Nanobody variants against a MafI family immunity protein

Target, a MafI family immunity protein: MINQRIYDFGRKFSGRLENSVIDGALNYIDYGESALAFEILCDHLLEHDVVLDSKEYDEIMELISHLGLDPERPPFIHLADLRI

Starting nanobody, numbered sequentially along the chain: DVQLVESGGGLVQAGGSLRLSCAASGFTFSDYNMYWGRQAPGKGREWVSGIRRKRGRTAYAKSVKGRFTISRDNAKNTLYLQMNNLKPEDTALYYCARYDVDIRGPDYWGQGTQVTVSS

Folding the sequences together gives this model.
């Protein structure tokens, strides 16, 4: 289920993002706003300069596609700067 | 009230340069990611470039990358677009916009400034 994938992915950043920051984004899933939750999470990754490995970047790109979002627009277009 | 006022447009020959400005008021400019967009005659709106609030990370549409440079001066509440090596296909109404993550897009934009590139 896409919501569980977003939730599990967000939890992987525990220790690299504060839990309150992760919780703030993931709470939108409970309100049926999964795309917003994911976009806010990505915005936080950029704001905190979280380095992404290739598996993490690939998961982001898969989630973008599954959610019907555009990887060529902000914030997603900036995420390549966070890779390895 | 949020206001965004663009300036610096005009008529320029192909190969020329222009620098657009966007004066922002009515909000804390430094807290927001900002965009330039454009709309050519008879076409839809096209995202051109964006700049983030914190570290100033920038991104560009493929059609302008290497020719256009976005920048911001948070002390002057002003967004800029330096446009070099202009082409006739760059002819459009250029507008700046404030990004709102909660609606996943722009929530305010200006009236725009016209850029016309003659061959």
């Amino acid at each position: 289920m896409i919501n569980q994938r977003i939730y599990d992915f967000g939890r992987k950043f525990s220790g690299r993002l504060e839990n309150s920051v992760i919780d703030g984004a993931l709470n939108y899933i409970d309100y049926g706003e999964s795309a917003l939750a994911f976009e806010i999470l990505c915005d936080h990754l950029l704001e905190h300069d979280v380095v992404l490995d290739s598996k993490e970047y690939d998961e982001i790109m898969e989630l973008i596609s599954h959610l019907g979002l555009d990887p060529e627009r902000p914030p997603f277009i900036h995420l390549a700067d966070l890779r390895i | 009230d949020v206001q965004l006022v663009e300036s610096g447009g005009g008529l320029v020959q192909a190969g020329g340069s222009l620098r657009l400005s966007c004066a922002a008021s009515g909000f804390t400019f430094s807290d927001y990611n900002m965009y330039w967009g454009r709309q050519a005659p008879g076409k839809g709106r096209e995202w051109v470039s964006g700049i983030r609030r914190k570290r100033g990370r920038t991104a560009y549409a493929k059609s302008v990358k290497g020719r256009f440079t976005i920048s911001r001066d948070n002390a002057k509440n002003t967004l800029y677009l330096q446009m070099n090596n202009l082409k006739p296909e760059d002819t459009a109404l250029y507008y700046c916009a404030r990004y709102d993550v909660d609606i996943r897009g722009p929530d305010y934009w200006g009236q725009g400034t016209q850029v016309t590139v003659s061959s």

All structures here are predicted, and the binding outcomes drawn from them are computed rather than measured.

1. With valine in place of Tyr35, serine in place of Arg52 and valine in place of Arg104, the nanobody is expected to be a much weaker binder than the starting design. In that design, Arg52 in CDR2 forms a salt bridge with target Asp43 and lies against Leu46 and His78. Arg104 in CDR3 rests on target Ala35, Leu36 and Glu39, while Tyr35 has no consistent contact. The mutant cannot be placed reliably on the target, and the three effects cannot be separated here.

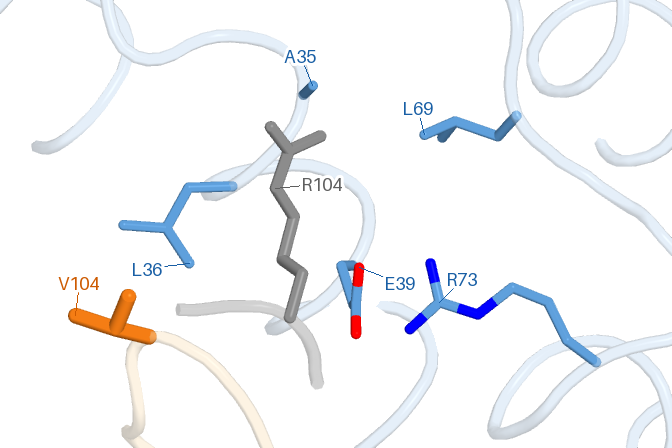
Valine (orange) in place of Arg104 (gray), overlaid on the earlier pose near target Ala35, Leu36 and Glu39 (blue). The close-ups each come from a single predicted structure, whose polar contacts are dashed; a bond that most other predictions lack is treated as absent in the text.

2. Threonine in place of Arg52 is expected to give a much weaker binder. No dependable binding pose emerges. Short, neutral threonine probably cannot replace either the salt bridge to target Asp43 or the reach to Leu46 and His78.

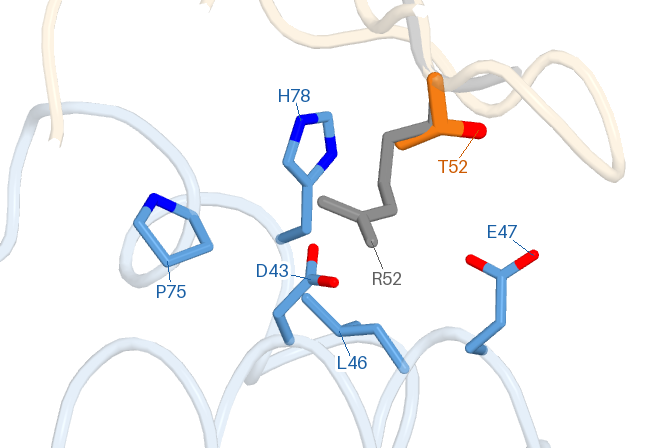
Threonine in place of Arg52, overlaid on the earlier pose near target Asp43, Leu46 and His78.

3. The mutant with leucine in place of Ala59 is predicted to be a far weaker binder. Alanine sits against target Ile77, whereas the leucine mutant has no convincing pose, suggesting little room for a larger side chain.

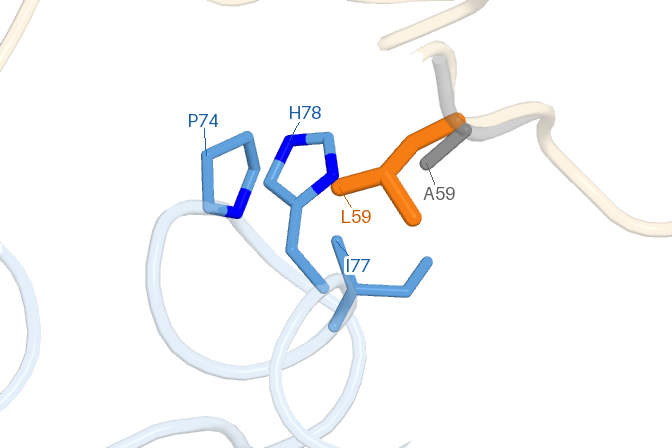
Leucine in place of Ala59, overlaid on the earlier pose near target Pro74, Ile77 and His78.

4. Lysine in place of Tyr99 is expected to make a stronger binder, and this becomes the best design so far. A hydrogen bond to target Glu39 gives way to a salt bridge with Asp43, plausibly suiting this acidic surface. Binder Arg57, Val101 and Asp102 gain contacts with target His78, Glu47 and His44, respectively. Meanwhile, binder Trp47 leaves target Ile77, and Val101 leaves target Glu39 and Ile40, so the benefit may involve more than charge.

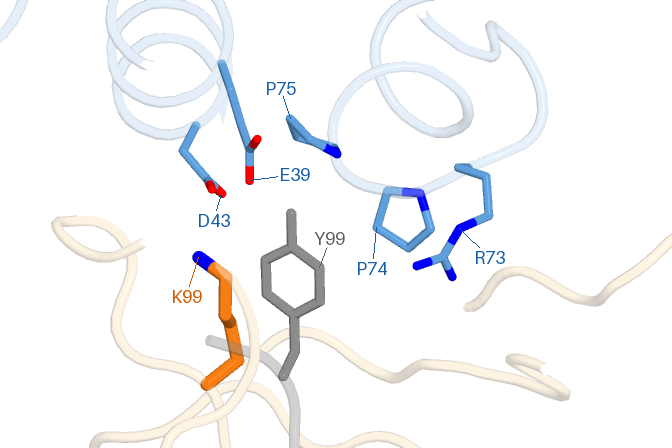
Lysine in place of Tyr99, near target Glu39 and Asp43.

5. Serine in place of Asp31 leaves predicted binding about the same. Neither side chain at this CDR1 position makes lasting contact with the target, and the replacement is not kept.

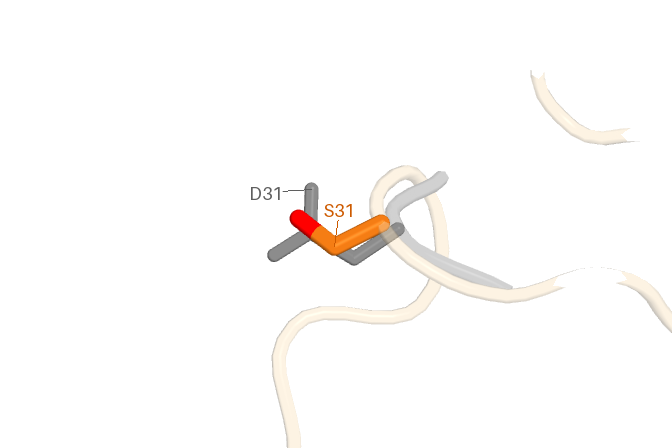
Serine in place of Asp31, with no target residue close enough to show.

6. With isoleucine in place of Val101, a stronger binder is expected, and the replacement is carried forward. Valine lies against target Asp43 and Glu47; isoleucine keeps both and reaches His44, its extra carbon probably improving the fit along this helix. Binder Ala59 also meets target Pro74, and binder Asp102 gains a backbone hydrogen bond with target Tyr28.

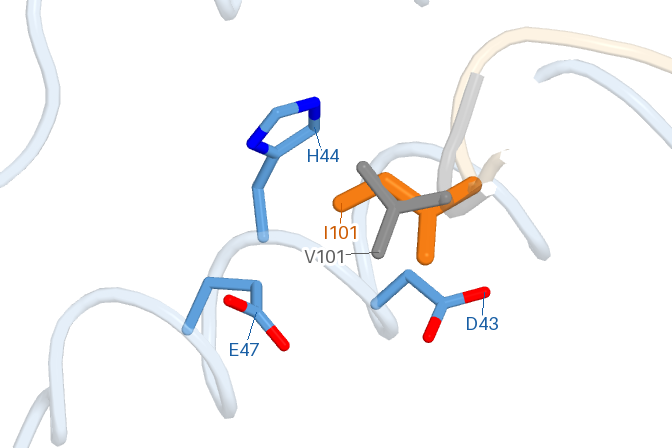
Isoleucine in place of Val101, beside target Asp43, His44 and Glu47.

7. Leucine in place of Ala59, now on the Ile101 design, is expected to yield a much weaker binder. Alanine here touches both target Pro74 and Ile77. The mutant again lacks a reliable pose, consistent with crowding at a snug contact.

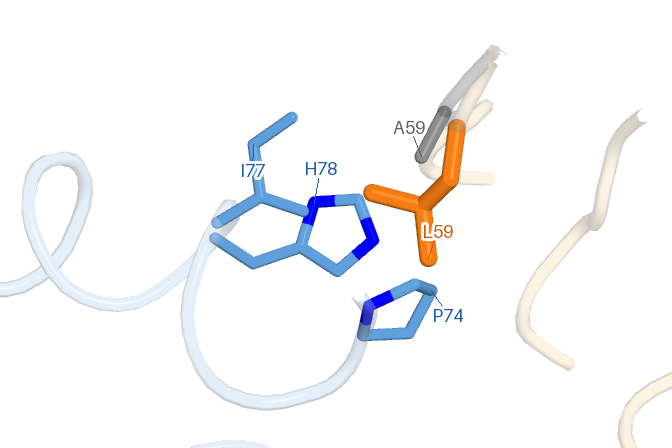
Leucine in place of Ala59, superimposed on the earlier pose beside target Pro74, Ile77 and His78.

8. Valine in place of Arg52 makes a far weaker binder in the prediction. In the best design so far, this arginine pairs with target Asp43 and Glu47, hydrogen-bonds to the Asp43 backbone and leans on Leu46 and His78. Valine's side chain offers neither charge nor hydrogen bonds, which may explain why the mutant's placement is uncertain.

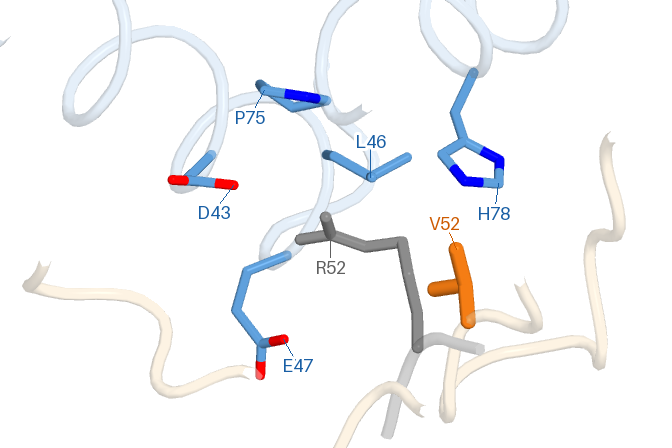
Valine in place of Arg52, near target Asp43, Leu46, Glu47 and His78.

9. With serine in place of Asp31, the Ile101 design is expected to be about as strong a binder as before. Neither residue engages the target consistently, and aspartate stays.

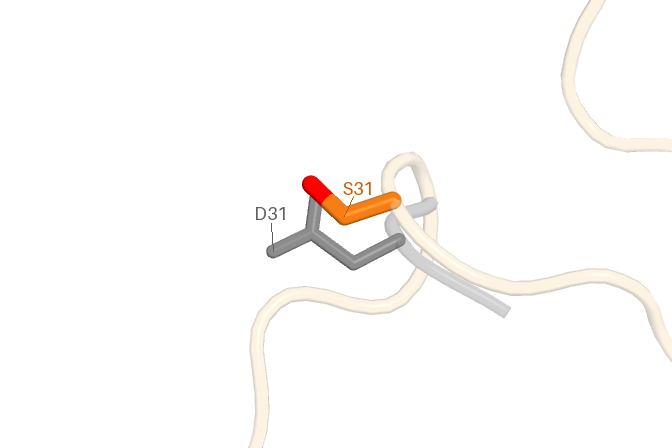
Serine in place of Asp31, with no target residue in close range.

10. Tyrosine in place of Ile103 is expected to produce a weaker binder. Isoleucine only grazes target Leu36 and Ile40, while tyrosine hydrogen-bonds to target Asp43 and presses against it and Pro75. Binder Trp47 and Arg104 gain contacts with target Ile77 and Tyr28, but binder Arg57, Ala59 and Ile101 lose theirs with target His78, Pro74 and Asp43, respectively. Accommodating the ring seems to cost more than it adds.

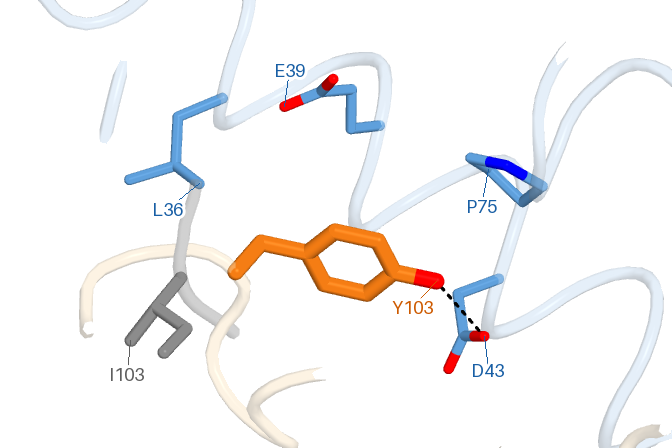
Tyrosine in place of Ile103 near target Leu36, Asp43 and Pro75, with the old binder overlaid on the new pose.

11. For isoleucine in place of Arg52, the expectation is a much weaker binder. Arginine bridges target Asp43 and Glu47, whereas this mutant has no trustworthy pose. As with valine, hydrophobic bulk appears to be no substitute for a long, positively charged side chain.

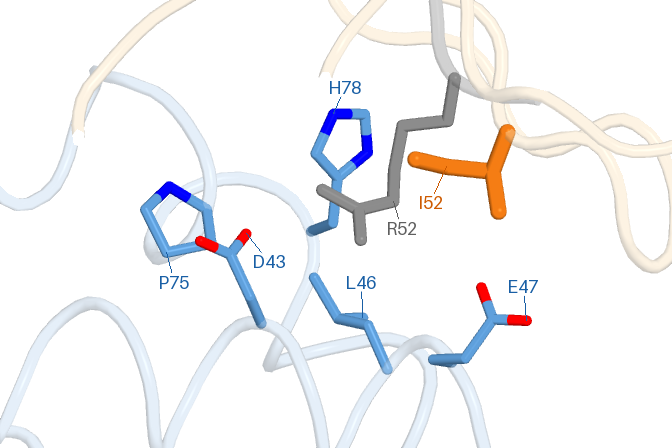
Isoleucine in place of Arg52, near target Asp43, Leu46, Glu47 and His78.

12. Serine in place of Asp31, aspartate in place of Tyr35 and asparagine in place of Gly56 together give what is expected to be a stronger binder. All three are carried forward. Of the old residues, only Tyr35 brushes the target, at Pro74, and none of the new ones makes steady contact. The contacts do not explain the gain, and no single replacement can be credited.

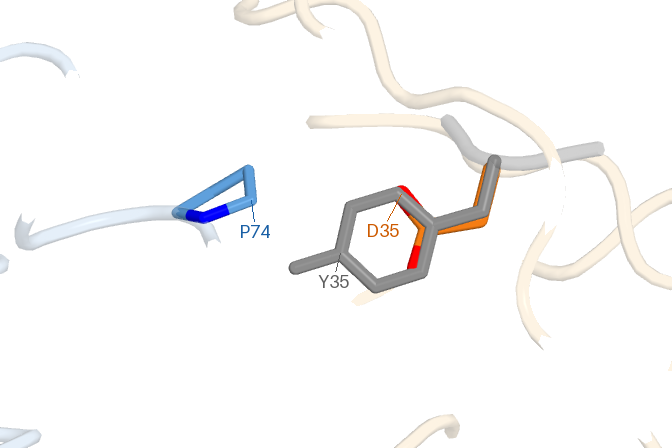
Aspartate in place of Tyr35, near target Pro74.

13. The mutant with lysine in place of Arg57, aspartate in place of Lys99 and lysine in place of Arg104 is expected to be a far weaker binder. Position 57 keeps its contact with target His78 and its salt bridge to Asp81, but loses Leu46 and the bridge to Asp49. Position 104 keeps target Leu36 but loses a salt bridge to Glu33. Lys99 by now only skims target Glu39, and aspartate there puts a negative charge near target Asp43. Lost ion pairs and repulsion could both contribute.

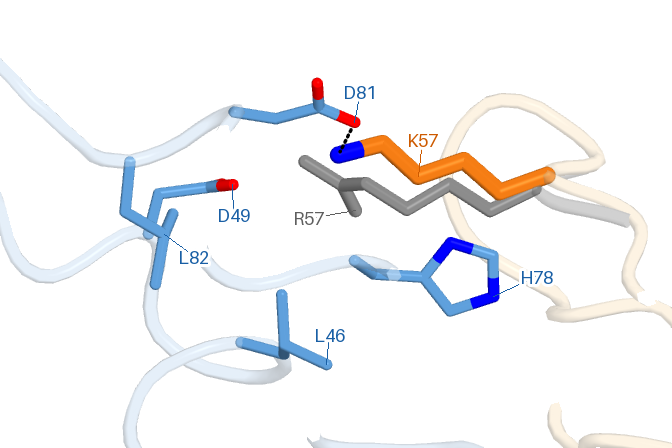
Lysine in place of Arg57, near target Leu46, Asp49, His78 and Asp81.

14. Asparagine in place of Asp102 leaves expected binding essentially unchanged and is not kept. Both residues make a backbone hydrogen bond with target Tyr28 and a hydrogen bond to His44, so the negative charge appears dispensable.

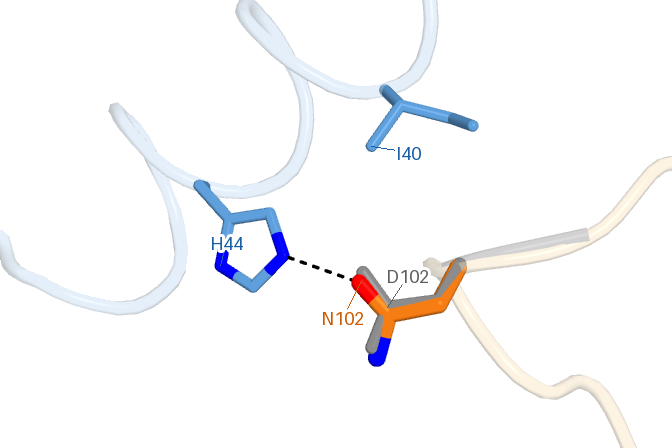
Asparagine in place of Asp102, near target Ile40 and His44.

15. Tyrosine in place of Lys99 is expected to give a stronger binder, which becomes the best design so far. Lysine's marginal contact with target Glu39 is exchanged for a hydrogen bond to Asp43. Binder Asn33 gains a hydrogen bond to target Glu47, and binder Arg104 switches its salt bridge from target Glu33 to Glu39. Binder Arg52 loses its bond to the target Asp43 backbone, and binder Lys54 its packing against target Glu47. This reverses the replacement in mutant 4, suggesting that the preference at position 99 depends on the surrounding residues.

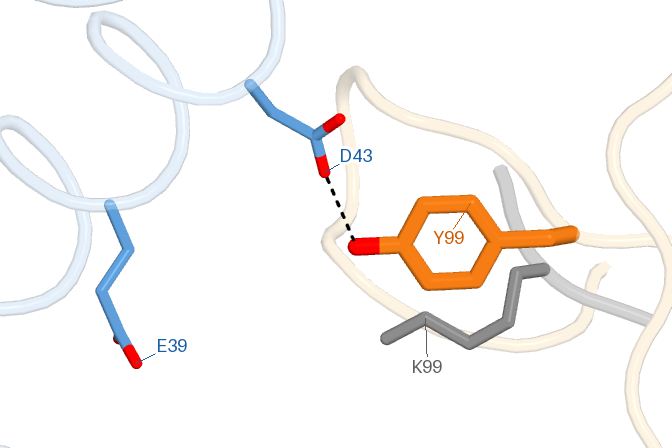
Tyrosine in place of Lys99, near target Glu39 and Asp43.

16. With lysine in place of Asn33, a much weaker binder is predicted. Asparagine hydrogen-bonds to target Glu47, but the mutant cannot be positioned with confidence. Despite its complementary charge, lysine may be too long for this spot.

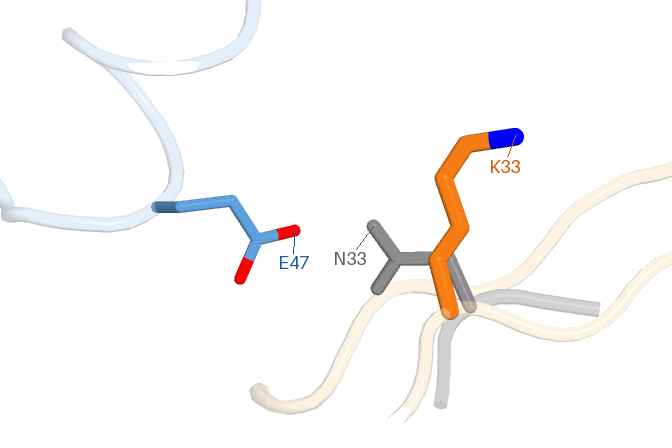
Lysine in place of Asn33, near target Glu47.

17. Phenylalanine in place of Ile103 is expected to make a far weaker binder. Isoleucine lightly touches target Tyr28, while phenylalanine has no stable contact, and binder Lys54 regains its packing against target Glu47. These small differences do not account for so large a drop.

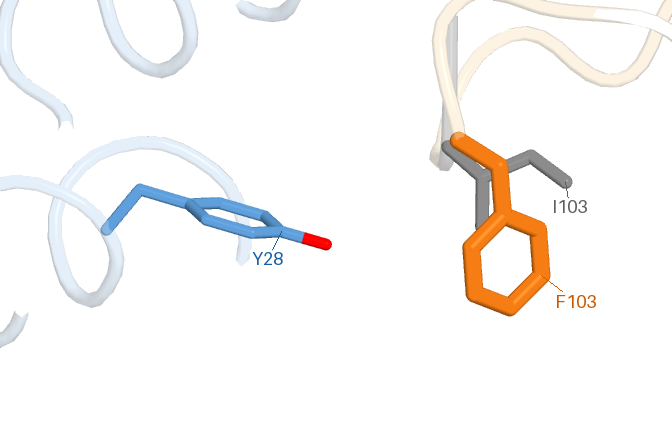
Phenylalanine in place of Ile103, near target Tyr28.

The best design overall is mutant 15, which has a confidently predicted interface and is expected to be a much stronger binder than the starting nanobody. It carries serine in place of Asp31, aspartate in place of Tyr35, asparagine in place of Gly56 and isoleucine in place of Val101.

Its sequence: DVQLVESGGGLVQAGGSLRLSCAASGFTFSSYNMDWGRQAPGKGREWVSGIRRKRNRTAYAKSVKGRFTISRDNAKNTLYLQMNNLKPEDTALYYCARYDIDIRGPDYWGQGTQVTVSS

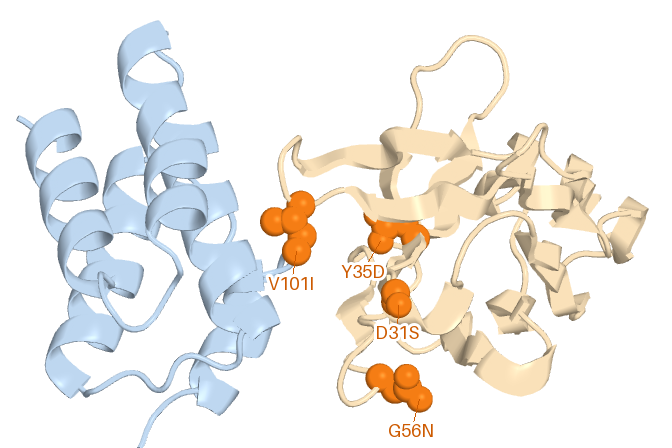
The whole final complex, with the target pale blue, the binder pale orange and side chains that differ from the start as orange spheres.

The predictions favor a positively charged CDR2 facing the target's acidic residues. Binder Arg52 pairs with target Asp43 and Glu47, Arg53 with target Glu47, Lys54 and Arg55 with target Asp49, and Arg57 with target Asp81. The evidence is clearest for arginine at position 52. Nearby, the binder's small Ala59 and framework Trp47 rest on target Pro74, while its Asn33 hydrogen-bonds to target Glu47.

In CDR3, the predictions favor isoleucine over valine at 101, against target Asp43, His44 and Glu47, and accept aspartate or asparagine at 102 for bonding to target Tyr28 and His44. Binder Arg104 pairs with target Glu39 and Asp43. At 99, a tyrosine bonded to target Asp43 is preferred in the final setting, although lysine is preferred in the starting one.

The binder replacements predicted to be worth avoiding are shorter, neutral residues at 52, leucine at 59, lysine at 33 and aromatic rings at 103. Lysines at 57 and 104 with aspartate at 99 are also disfavored, though only tested in combination.